The binder lies against a loop-built face of its target, a leucine-rich repeat domain-containing protein from the marine alga *Emiliania huxleyi*. Basic side chains, exposed tyrosines, a valine and small polar serines share this surface, so a binder must satisfy charge and cover nonpolar patches at once. All structures and rankings described here were computed; no binding was measured.

Target sequence: MFRYFFGPEKPPPPPIDPKPWDGNHRLVEVPDGTTHIPRVAFYSKACLQEVTLPSSLVYVGSSSFANCSGLRSITIPDGCSVGKYAFQHCDIRSIVLPAGLKEIRSGTFCGCYRLRKIRLPASLERIQQSAFLWCHDLNHIRLPDGLISIGRSAFAYNNKL

Starting binder sequence: MTKEEKKKEFVKLGKAFLKGDQSVFGELLYVAYQLGLDDIFDEIEDDEGFTEERLAKIFQELN

A model of the two together, with the target as the first chain:
């Protein structure tokens, strides 16, 4: 009975230091060797503007950067998966998605009002429910050839598409 | 927020989520974290086992 309540078997291996972030810093560097950003780790950290993610990272937790209203750009390392609503209501204008990403999970960019363009990796197969809901400025998106499904409301309220 | 305010907020958000309002997902997880309810994260995220009955039982346990 260890399988699920220990988690995801994705424990943060070296602890992120500082711990679940409680600071008001504008810039954060996640330490080398970190493999997981925990769920809600940077939830609603409006002062956060820049985050450097290490190449060791394999998971960005659900809602981990939700409501980071000052976060304008982020690069997700290759081989990293991204949880539901991870960047909900961020000020993202530029994002680099990992090569090999198979899906954009529910709500990942919901409410990214300033996101104008995004390059979807060729590997992408699924765009889940609400993934780009309320991306009001999104005016160009090229769907990759391997895309299998687009979930409910994935592009709703994107008036410039 | 006081602990009592967080408990009320958790129930409000949980009810909204169960009625289908997915936009409260992150706030629901966050307030659950603040209340030490880490054990229900996967129930909420995987949409399995987090029910009105479960929510009522959790609220009762918090008091």
């Amino acid at each position: 009975m260890f399988r699920y309540f220990f988690g995801p078997e994705k424990p943060p291996p070296p602890p992120i230091d500082p711990k679940p972030w409680d600071g008001n810093h504008r810039l954060v560097e996640v330490p080398d060797g970190t493999t997981h950003i925990p769920r809600v780790a940077f939830y609603s950290k409006a002062c956060l503007q820049e985050v450097t993610l290490p190449s060791s990272l394999v998971y960005v937790g659900s809602s981990s950067f939700a409501n980071c209203s000052g976060l304008r750009s982020i690069t997700i390392p290759d081989g990293c998966s991204v949880g539901k609503y991870a960047f909900q209501h961020c000020d993202i204008r530029s994002i680099v998605l990992p090569a090999g990403l198979k899906e954009i999970r529910s709500g990942t960019f919901c409410g990214c009002y300033r996101l104008r363009k995004i390059r979807l990796p060729a590997s992408l197969e699924r765009i889940q429910q609400s993934a780009f809901l309320w991306c009001h400025d999104l005016n160009h998106i090229r769907l990759p050839d391997g895309l299998i499904s687009i979930g409910r409301s994935a592009f709703a309220y994107n008036n410039k598409l | 927020m006081t602990k009592e305010e967080k408990k009320k907020e958790f129930v409000k958000l949980g009810k909204a989520f169960l009625k289908g309002d997915q936009s409260v997902f992150g706030e629901l997880l966050y307030v659950a974290y603040q209340l030490g309810l880490d054990d229900i994260f996967d129930e909420i995220e995987d949409d399995e086992g987090f029910t009105e009955e479960r929510l009522a039982k959790i609220f009762q346990e918090l008091n």

The starting design was a 63-residue minibinder that met the target mainly through its second and third helices. On helix 2, F25 lay against the target's S62, K84 and Y85, L29 against V40, Y30 against V40 and Y43, and Y33 against P20, while the backbone of S23 hydrogen-bonded to Q88. On helix 3, F41 covered R39, and D42 and E45 both formed salt bridges with that arginine. E45 also hydrogen-bonded to S62 and, through its backbone, to K84.

## S23M/G26A/F41M

The first variant carried S23M and G26A on helix 2 and F41M on helix 3, and its predicted binding was stronger than that of the starting design. S23 had offered only its backbone hydrogen bond to Q88; M23 gave that up and rested on C110. G26 had merely grazed V40, Y43 and S63, whereas A26 settled against Y43. M41 kept the contact with R39. The added nonpolar surface on helix 2 probably helped, though the three substitutions were not separated. This variant became the parent sequence.

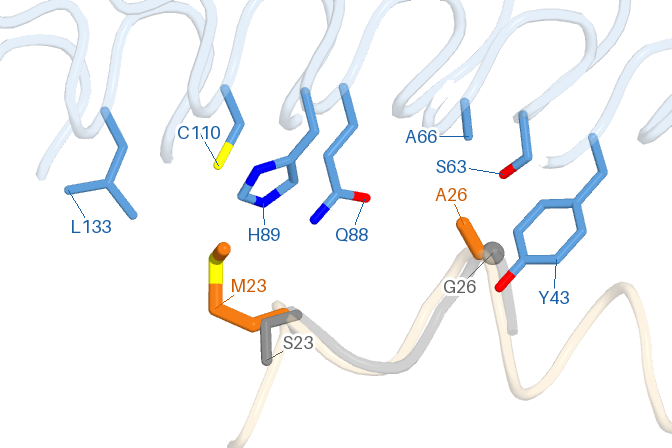
S23M and G26A beside target residues Y43, Q88 and C110, with the old side chains in gray, the new ones in orange and the target in blue. Dashes in these pictures mark polar contacts in a single prediction; some don't hold up in repeat predictions, and the text doesn't count them.

## E27S/D42H

E27S on helix 2 was combined with D42H on helix 3, and the pair was predicted to weaken binding. S27 gained a hydrogen bond to the target's Y43, which E27 had hardly touched. At the other site, D42 had formed a salt bridge with R39, and H42 kept only a hydrogen bond to it, although E45 added packing on the same arginine. Histidine carries little or no positive-charge-balancing ability, so the lost acid is the likelier cause. The parent sequence stayed in place.

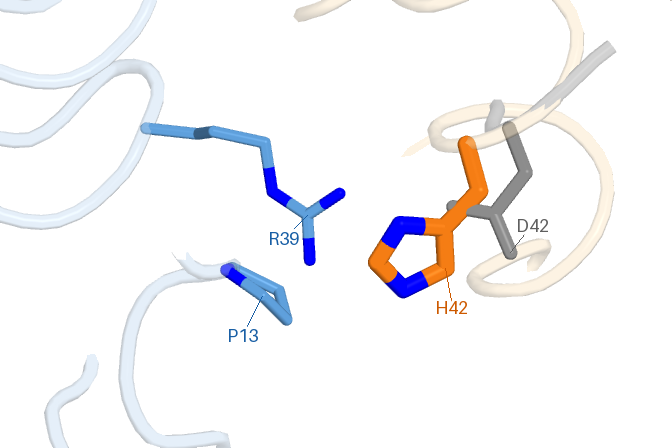
D42H beside target residues P13 and R39.

## M23S/L29I

This variant returned position 23 to serine and replaced L29, one turn and a half further along helix 2, with isoleucine. It ranked lower than the parent sequence in the predictions. S23 recovered its backbone hydrogen bond to Q88 but lost the contact with C110, and I29 held V40 while letting go of S62. Reduced nonpolar contact fits the result, but the two substitutions cannot be told apart. Neither was carried forward.

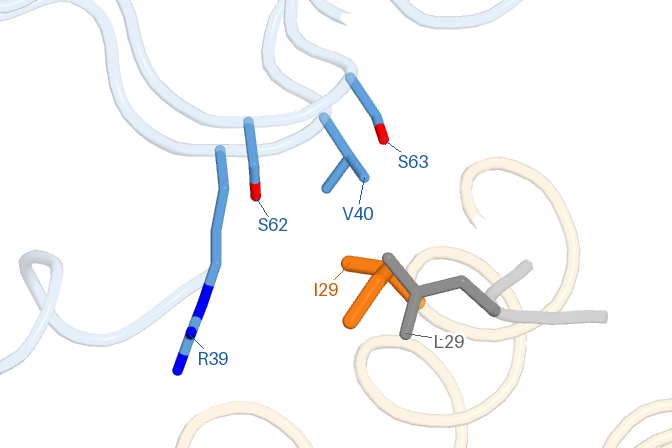
L29I beside target residues R39, V40, S62 and S63.

## Q22D/F25K/Y33R

Three helix 2 substitutions, Q22D, F25K and Y33R, were predicted to destabilize the complex severely. In the parent sequence, the backbone of Q22 hydrogen-bonded to Y85 while its side chain lay near Q129; F25 covered S62, K84 and Y85; and Y33 rested on V40. The variant could not be placed reliably on the target, so no replacement contacts can be described. F25K would have set a positive charge near the target's K84, a plausible source of repulsion. The parent sequence was retained.

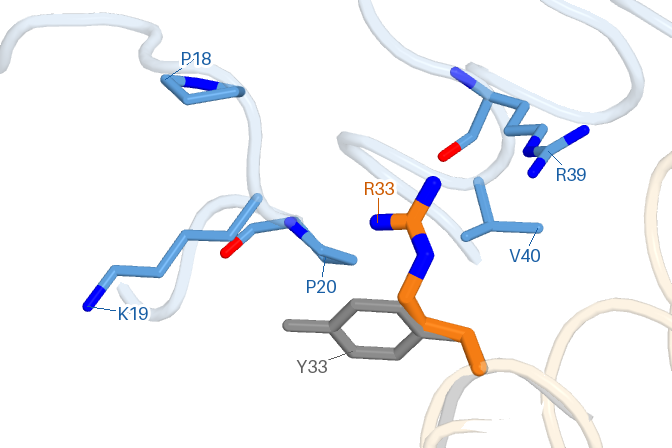
Y33R, laid onto the parent's pose, beside target residues P18, K19, P20, R39 and V40.

## L29I/D47W

L29I appeared again, now with D47W in the loop after helix 3, and predicted binding was far weaker. As before, I29 kept V40 and lost S62. D47 had only brushed K84, and W47 made no lasting contact with the target. Because L29I had earlier been part of a variant with a smaller predicted loss, the exchange of an acid for a bulky aromatic near K84 may account for much of this one. The parent sequence did not change.

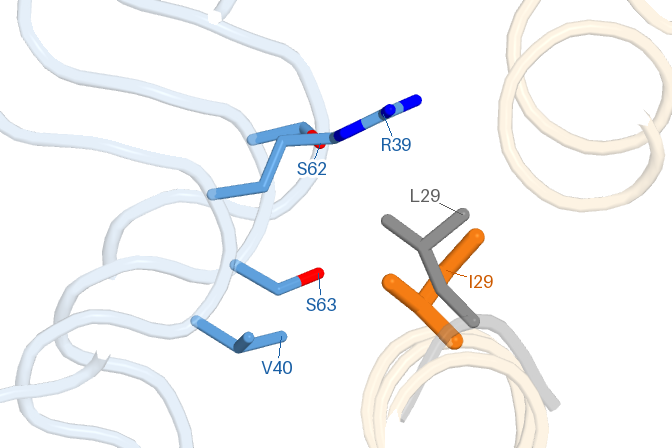
L29I beside target residues R39, V40, S62 and S63.

## F25L/A26M/E45Y

F25L and A26M altered helix 2, and E45Y altered helix 3; together they were predicted to diminish binding greatly. The parent's F25 spanned S62, K84 and Y85, A26 sat on Y43, and E45 combined its salt bridge to R39 with contacts to S62 and a backbone hydrogen bond to K84. The prediction gave no dependable arrangement for the replacements. Tyrosine at 45 cannot supply the negative charge that paired with R39, which probably contributed. The variant was set aside.

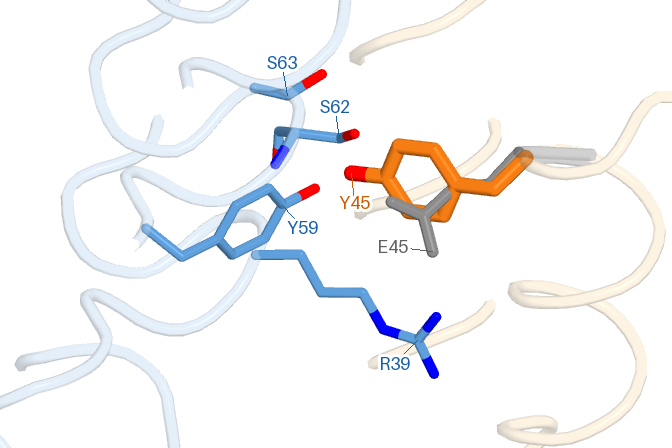
E45Y, laid onto the parent's pose, beside target residues R39, Y59, S62 and S63.

## F25K/Y30R/M41Y/E45M

The next variant joined F25K and Y30R on helix 2 to M41Y and E45M on helix 3, and it ranked far lower by prediction. It replaced the aromatic cover over S62, K84 and Y85, the tyrosine resting on V40 and Y43, the methionine against R39, and the acid paired with R39. Its position on the target was too uncertain to read. Two new positive charges and one lost negative charge would suit a surface bearing R39 and K84 poorly. The parent sequence stood.

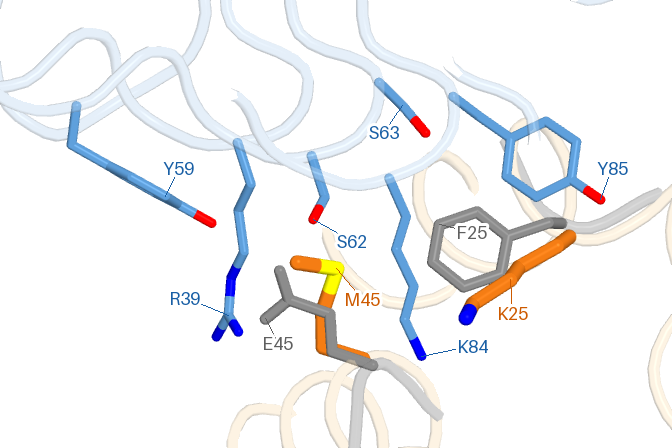
F25K and E45M, laid onto the parent's pose, beside target residues R39, Y59, S62, S63, K84 and Y85.

## E9Q/E45D

E9Q on helix 1 and E45D on helix 3 were predicted to boost binding. Position 9 had no steady contact with the target before or after. D45 preserved the salt bridge with R39, the hydrogen bond to S62 and the backbone hydrogen bond to K84, giving up only the packing on S62. L29 also came to rest on R39. The shorter acid may simply have fitted better here, although E9Q was never tested apart from it. Both substitutions entered the new parent sequence.

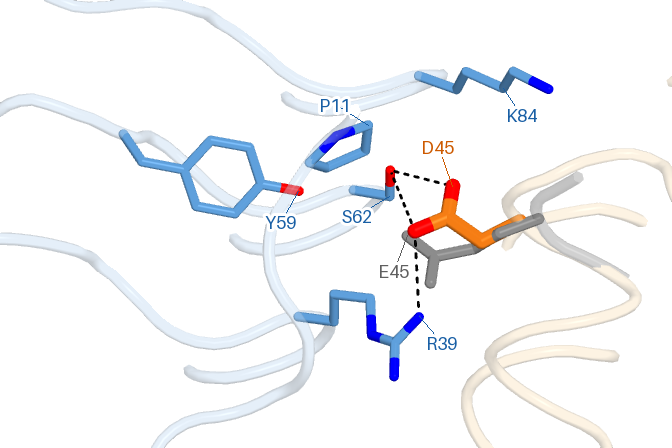
E45D beside target residues P11, R39, Y59, S62 and K84.

## A26W/E27I

With A26W and E27I side by side on helix 2, the complex was predicted to be far less stable. The parent's A26 lay snugly on the target's Y43, and E27 only skimmed the same tyrosine. No trustworthy placement emerged for the variant. Tryptophan is much larger than alanine, so crowding near Y43 is a reasonable inference, but the share due to E27I is unknown. The parent sequence was kept.

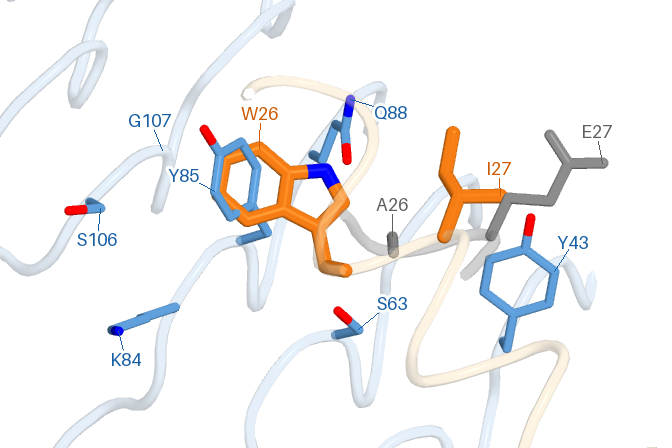
A26W and E27I, laid onto the parent's pose, beside target residues Y43, S63, K84, Y85, Q88, S106 and G107.

## A26E/E27D/Y30E

A26E, E27D and Y30E, all on helix 2, were predicted to weaken binding by a large margin. They replaced the small nonpolar contact of A26 with Y43, the marginal touch of E27, and the packing of Y30 on V40 and Y43. The variant had no well-defined seat on the target. Glutamate at 30 would put charge where an aromatic ring had covered a valine and a tyrosine, a likely mismatch. The parent sequence remained as it was.

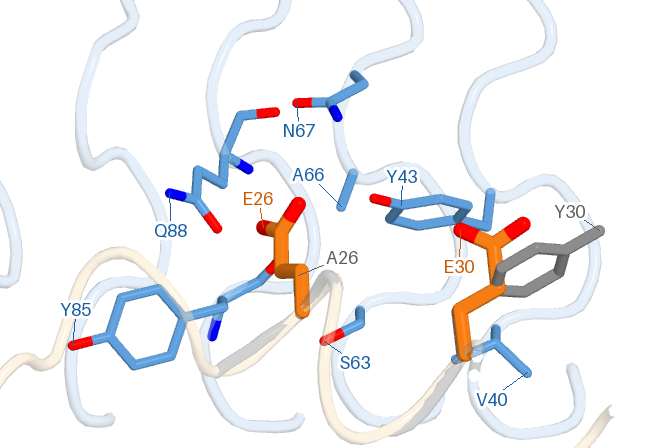
A26E and Y30E, laid onto the parent's pose, beside target residues V40, Y43, S63, A66, N67, Y85 and Q88.

## Q22N/D46Y/I58V

Q22N on helix 2, D46Y on helix 3 and I58V on helix 4 left predicted binding essentially unchanged. N22 kept the backbone hydrogen bond to Y85 but lost contact with Q129. D46 had formed a salt bridge with the target's K10, and Y46 rested on P11 instead. Position 58 touched nothing steadily in either form. Aromatic contact with a proline may have offset the lost charge pair. With no gain, the variant was not adopted.

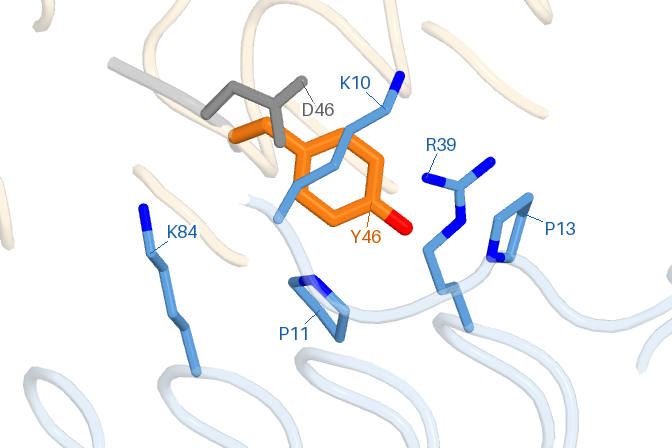
D46Y beside target residues K10, P11, P13, R39 and K84.

## Q22R/D42E/D45E/D46S

Q22R on helix 2 joined D42E, D45E and D46S on helix 3, and this variant ranked lower in the predictions. Both glutamates preserved their salt bridges with R39, and E45 even regained packing on R39 and S62. R22, however, only skimmed Y85, and S46 lost the salt bridge with K10 for a faint touch on K84. The contacts do not show which substitution was responsible. The parent sequence was unaltered.

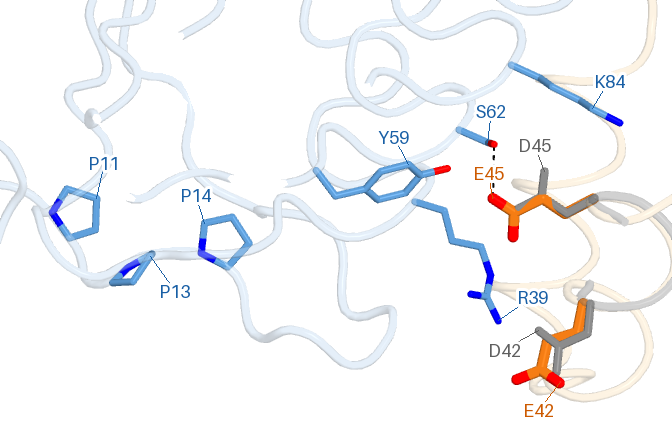
D42E and D45E beside target residues P11, P13, P14, R39, Y59, S62 and K84.

## Y30F/D45W

Y30F on helix 2 and D45W on helix 3 were predicted to destabilize the complex strongly. Phenylalanine differs from the parent's tyrosine, which sat on V40 and Y43, only by a missing hydroxyl. D45W was the more drastic change, removing the acid that bridged to R39 and hydrogen-bonded to S62. The computed pose was not reliable. Loss of that negative charge is the likelier reason, though Y30F was not tested alone. The variant went no further.

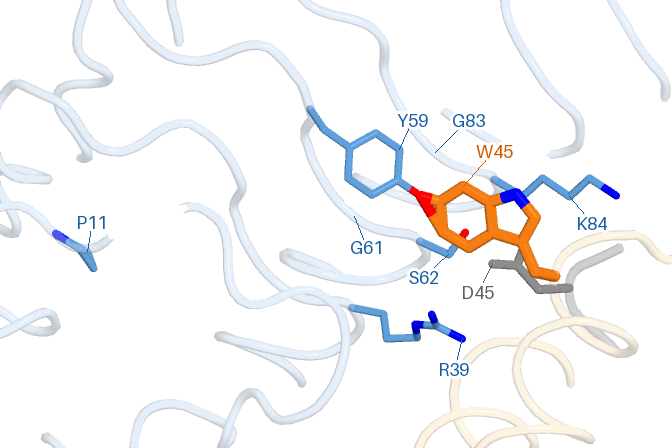
D45W beside target residues P11, R39, Y59, G61, S62, G83 and K84.

## E27M/L29S/D38E/M41E

E27M and L29S on helix 2, with D38E and M41E on helix 3, brought a large drop in predicted binding. L29 had covered R39, V40 and S62, and M41 had lain on R39; E27 and D38 had made only fleeting contact with Y43 and R39. The variant's placement was left unresolved. Serine is too small and polar to replace leucine's nonpolar cover, a probable part of the loss. The parent sequence was preserved.

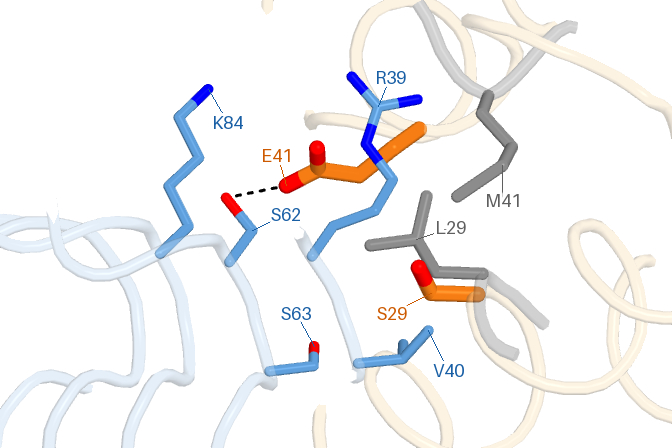
L29S and M41E beside target residues R39, V40, S62, S63 and K84.

## M23E/Y33E/D45P

M23E and Y33E on helix 2 and D45P on helix 3 were predicted to diminish binding sharply. The parent's M23 rested on C110, Y33 on V40, and D45 held R39, S62 and K84. No firm binding arrangement was predicted for the variant. Proline has no charge to offer R39, and glutamate is a poor stand-in for nonpolar contact, but the contributions cannot be divided. The parent sequence was again retained.

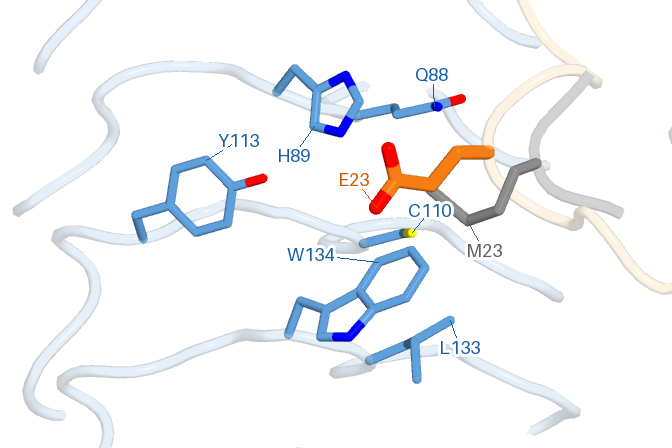
M23E beside target residues Q88, H89, C110, Y113, L133 and W134.

## F25H/Y33W

F25H and Y33W, both on helix 2, gave a variant that ranked far lower in predicted binding. H25 still touched Y85 but lost S62 and K84, whereas W33 kept V40 and added P18. The extra contact at 33 evidently did not compensate. Histidine's smaller, more polar ring is a likely reason for the poorer cover around position 25. The parent sequence was unchanged.

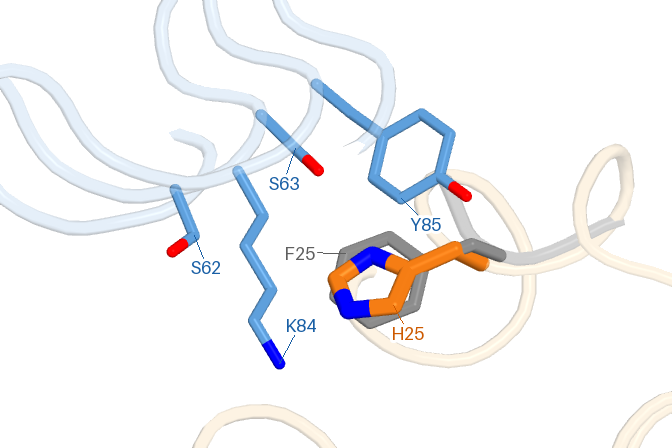
F25H beside target residues S62, S63, K84 and Y85.

## Q22N/Y33K/I40V/D46Y

Q22N and Y33K on helix 2 were combined with I40V and D46Y on helix 3, and the complex was predicted to be more stable. N22 only grazed Y85 and Q129, and Y46 exchanged the salt bridge with K10 for a light touch on R39. K33 still packed on V40, position 40 had no steady contact in either form, and M23 reached W134 as well as C110. Since Q22N and D46Y had earlier accompanied no change, Y33K or I40V more probably brought the gain. All four were carried forward.

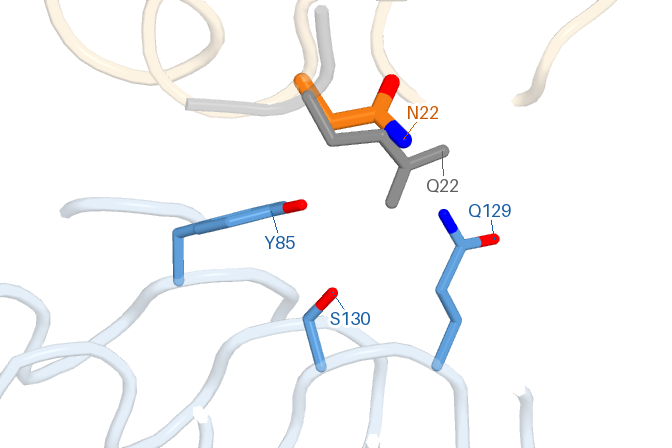
Q22N beside target residues Y85, Q129 and S130.

## The final design and what the target favored

The last variant was the best design overall, and it ranked far higher than the starting design in the predictions.

Final binder sequence: MTKEEKKKQFVKLGKAFLKGDNMVFAELLYVAKQLGLDDVMDEIDYDEGFTEERLAKIFQELN

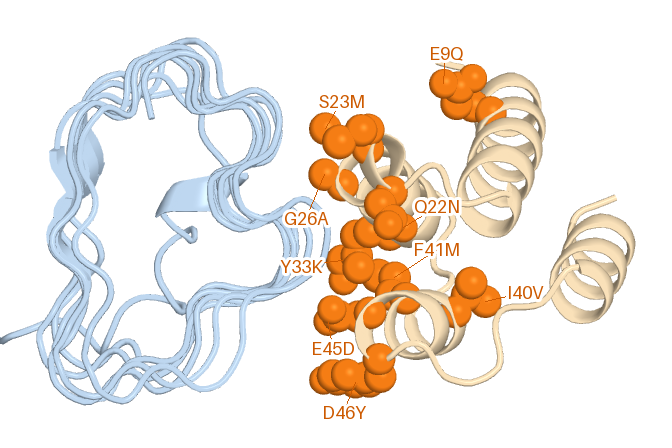
The whole final complex, with the target in pale blue, the binder in pale orange and the side chains that differ from the start shown as orange spheres.

The predictions favored a binder that presents a nonpolar helix 2 beside an acidic stretch of helix 3. F25 was the broadest aromatic contact, covering S62, K84 and Y85, and every variant that replaced it, with lysine, leucine or histidine, fell far behind, always in company with other substitutions. L29 covered R39, V40 and S62; isoleucine and serine both appeared only in weaker variants. Y30 belonged against V40 and Y43, where charged replacements accompanied large losses and the effect of phenylalanine stayed unresolved. Position 26 called for something small: alanine was part of an improvement, while methionine, tryptophan and glutamate came with large losses. Methionine at 23 suited C110 and W134 better, as far as the combined changes show, than serine or glutamate.

On helix 3, an acid at 45 was the clearest requirement. Aspartate was favored, glutamate still made the contacts, and tyrosine, methionine, tryptophan and proline all accompanied severe predicted losses. D42 should likewise remain acidic to face R39, and D47, which formed a salt bridge with K84 in the final design, is best left alone. M41 served well against R39.

Other positions were more forgiving. Asparagine at 22 and tyrosine at 46 were tolerated, so the salt bridge with K10 seemed dispensable. Lysine at 33 kept its contact with V40 and was part of the final gain, whereas the variants with arginine, glutamate or tryptophan there also changed other important residues and settle little. What the predictions advise against is adding positive charge near K84, removing the acid that faces R39, and placing bulk or charge where A26 meets Y43.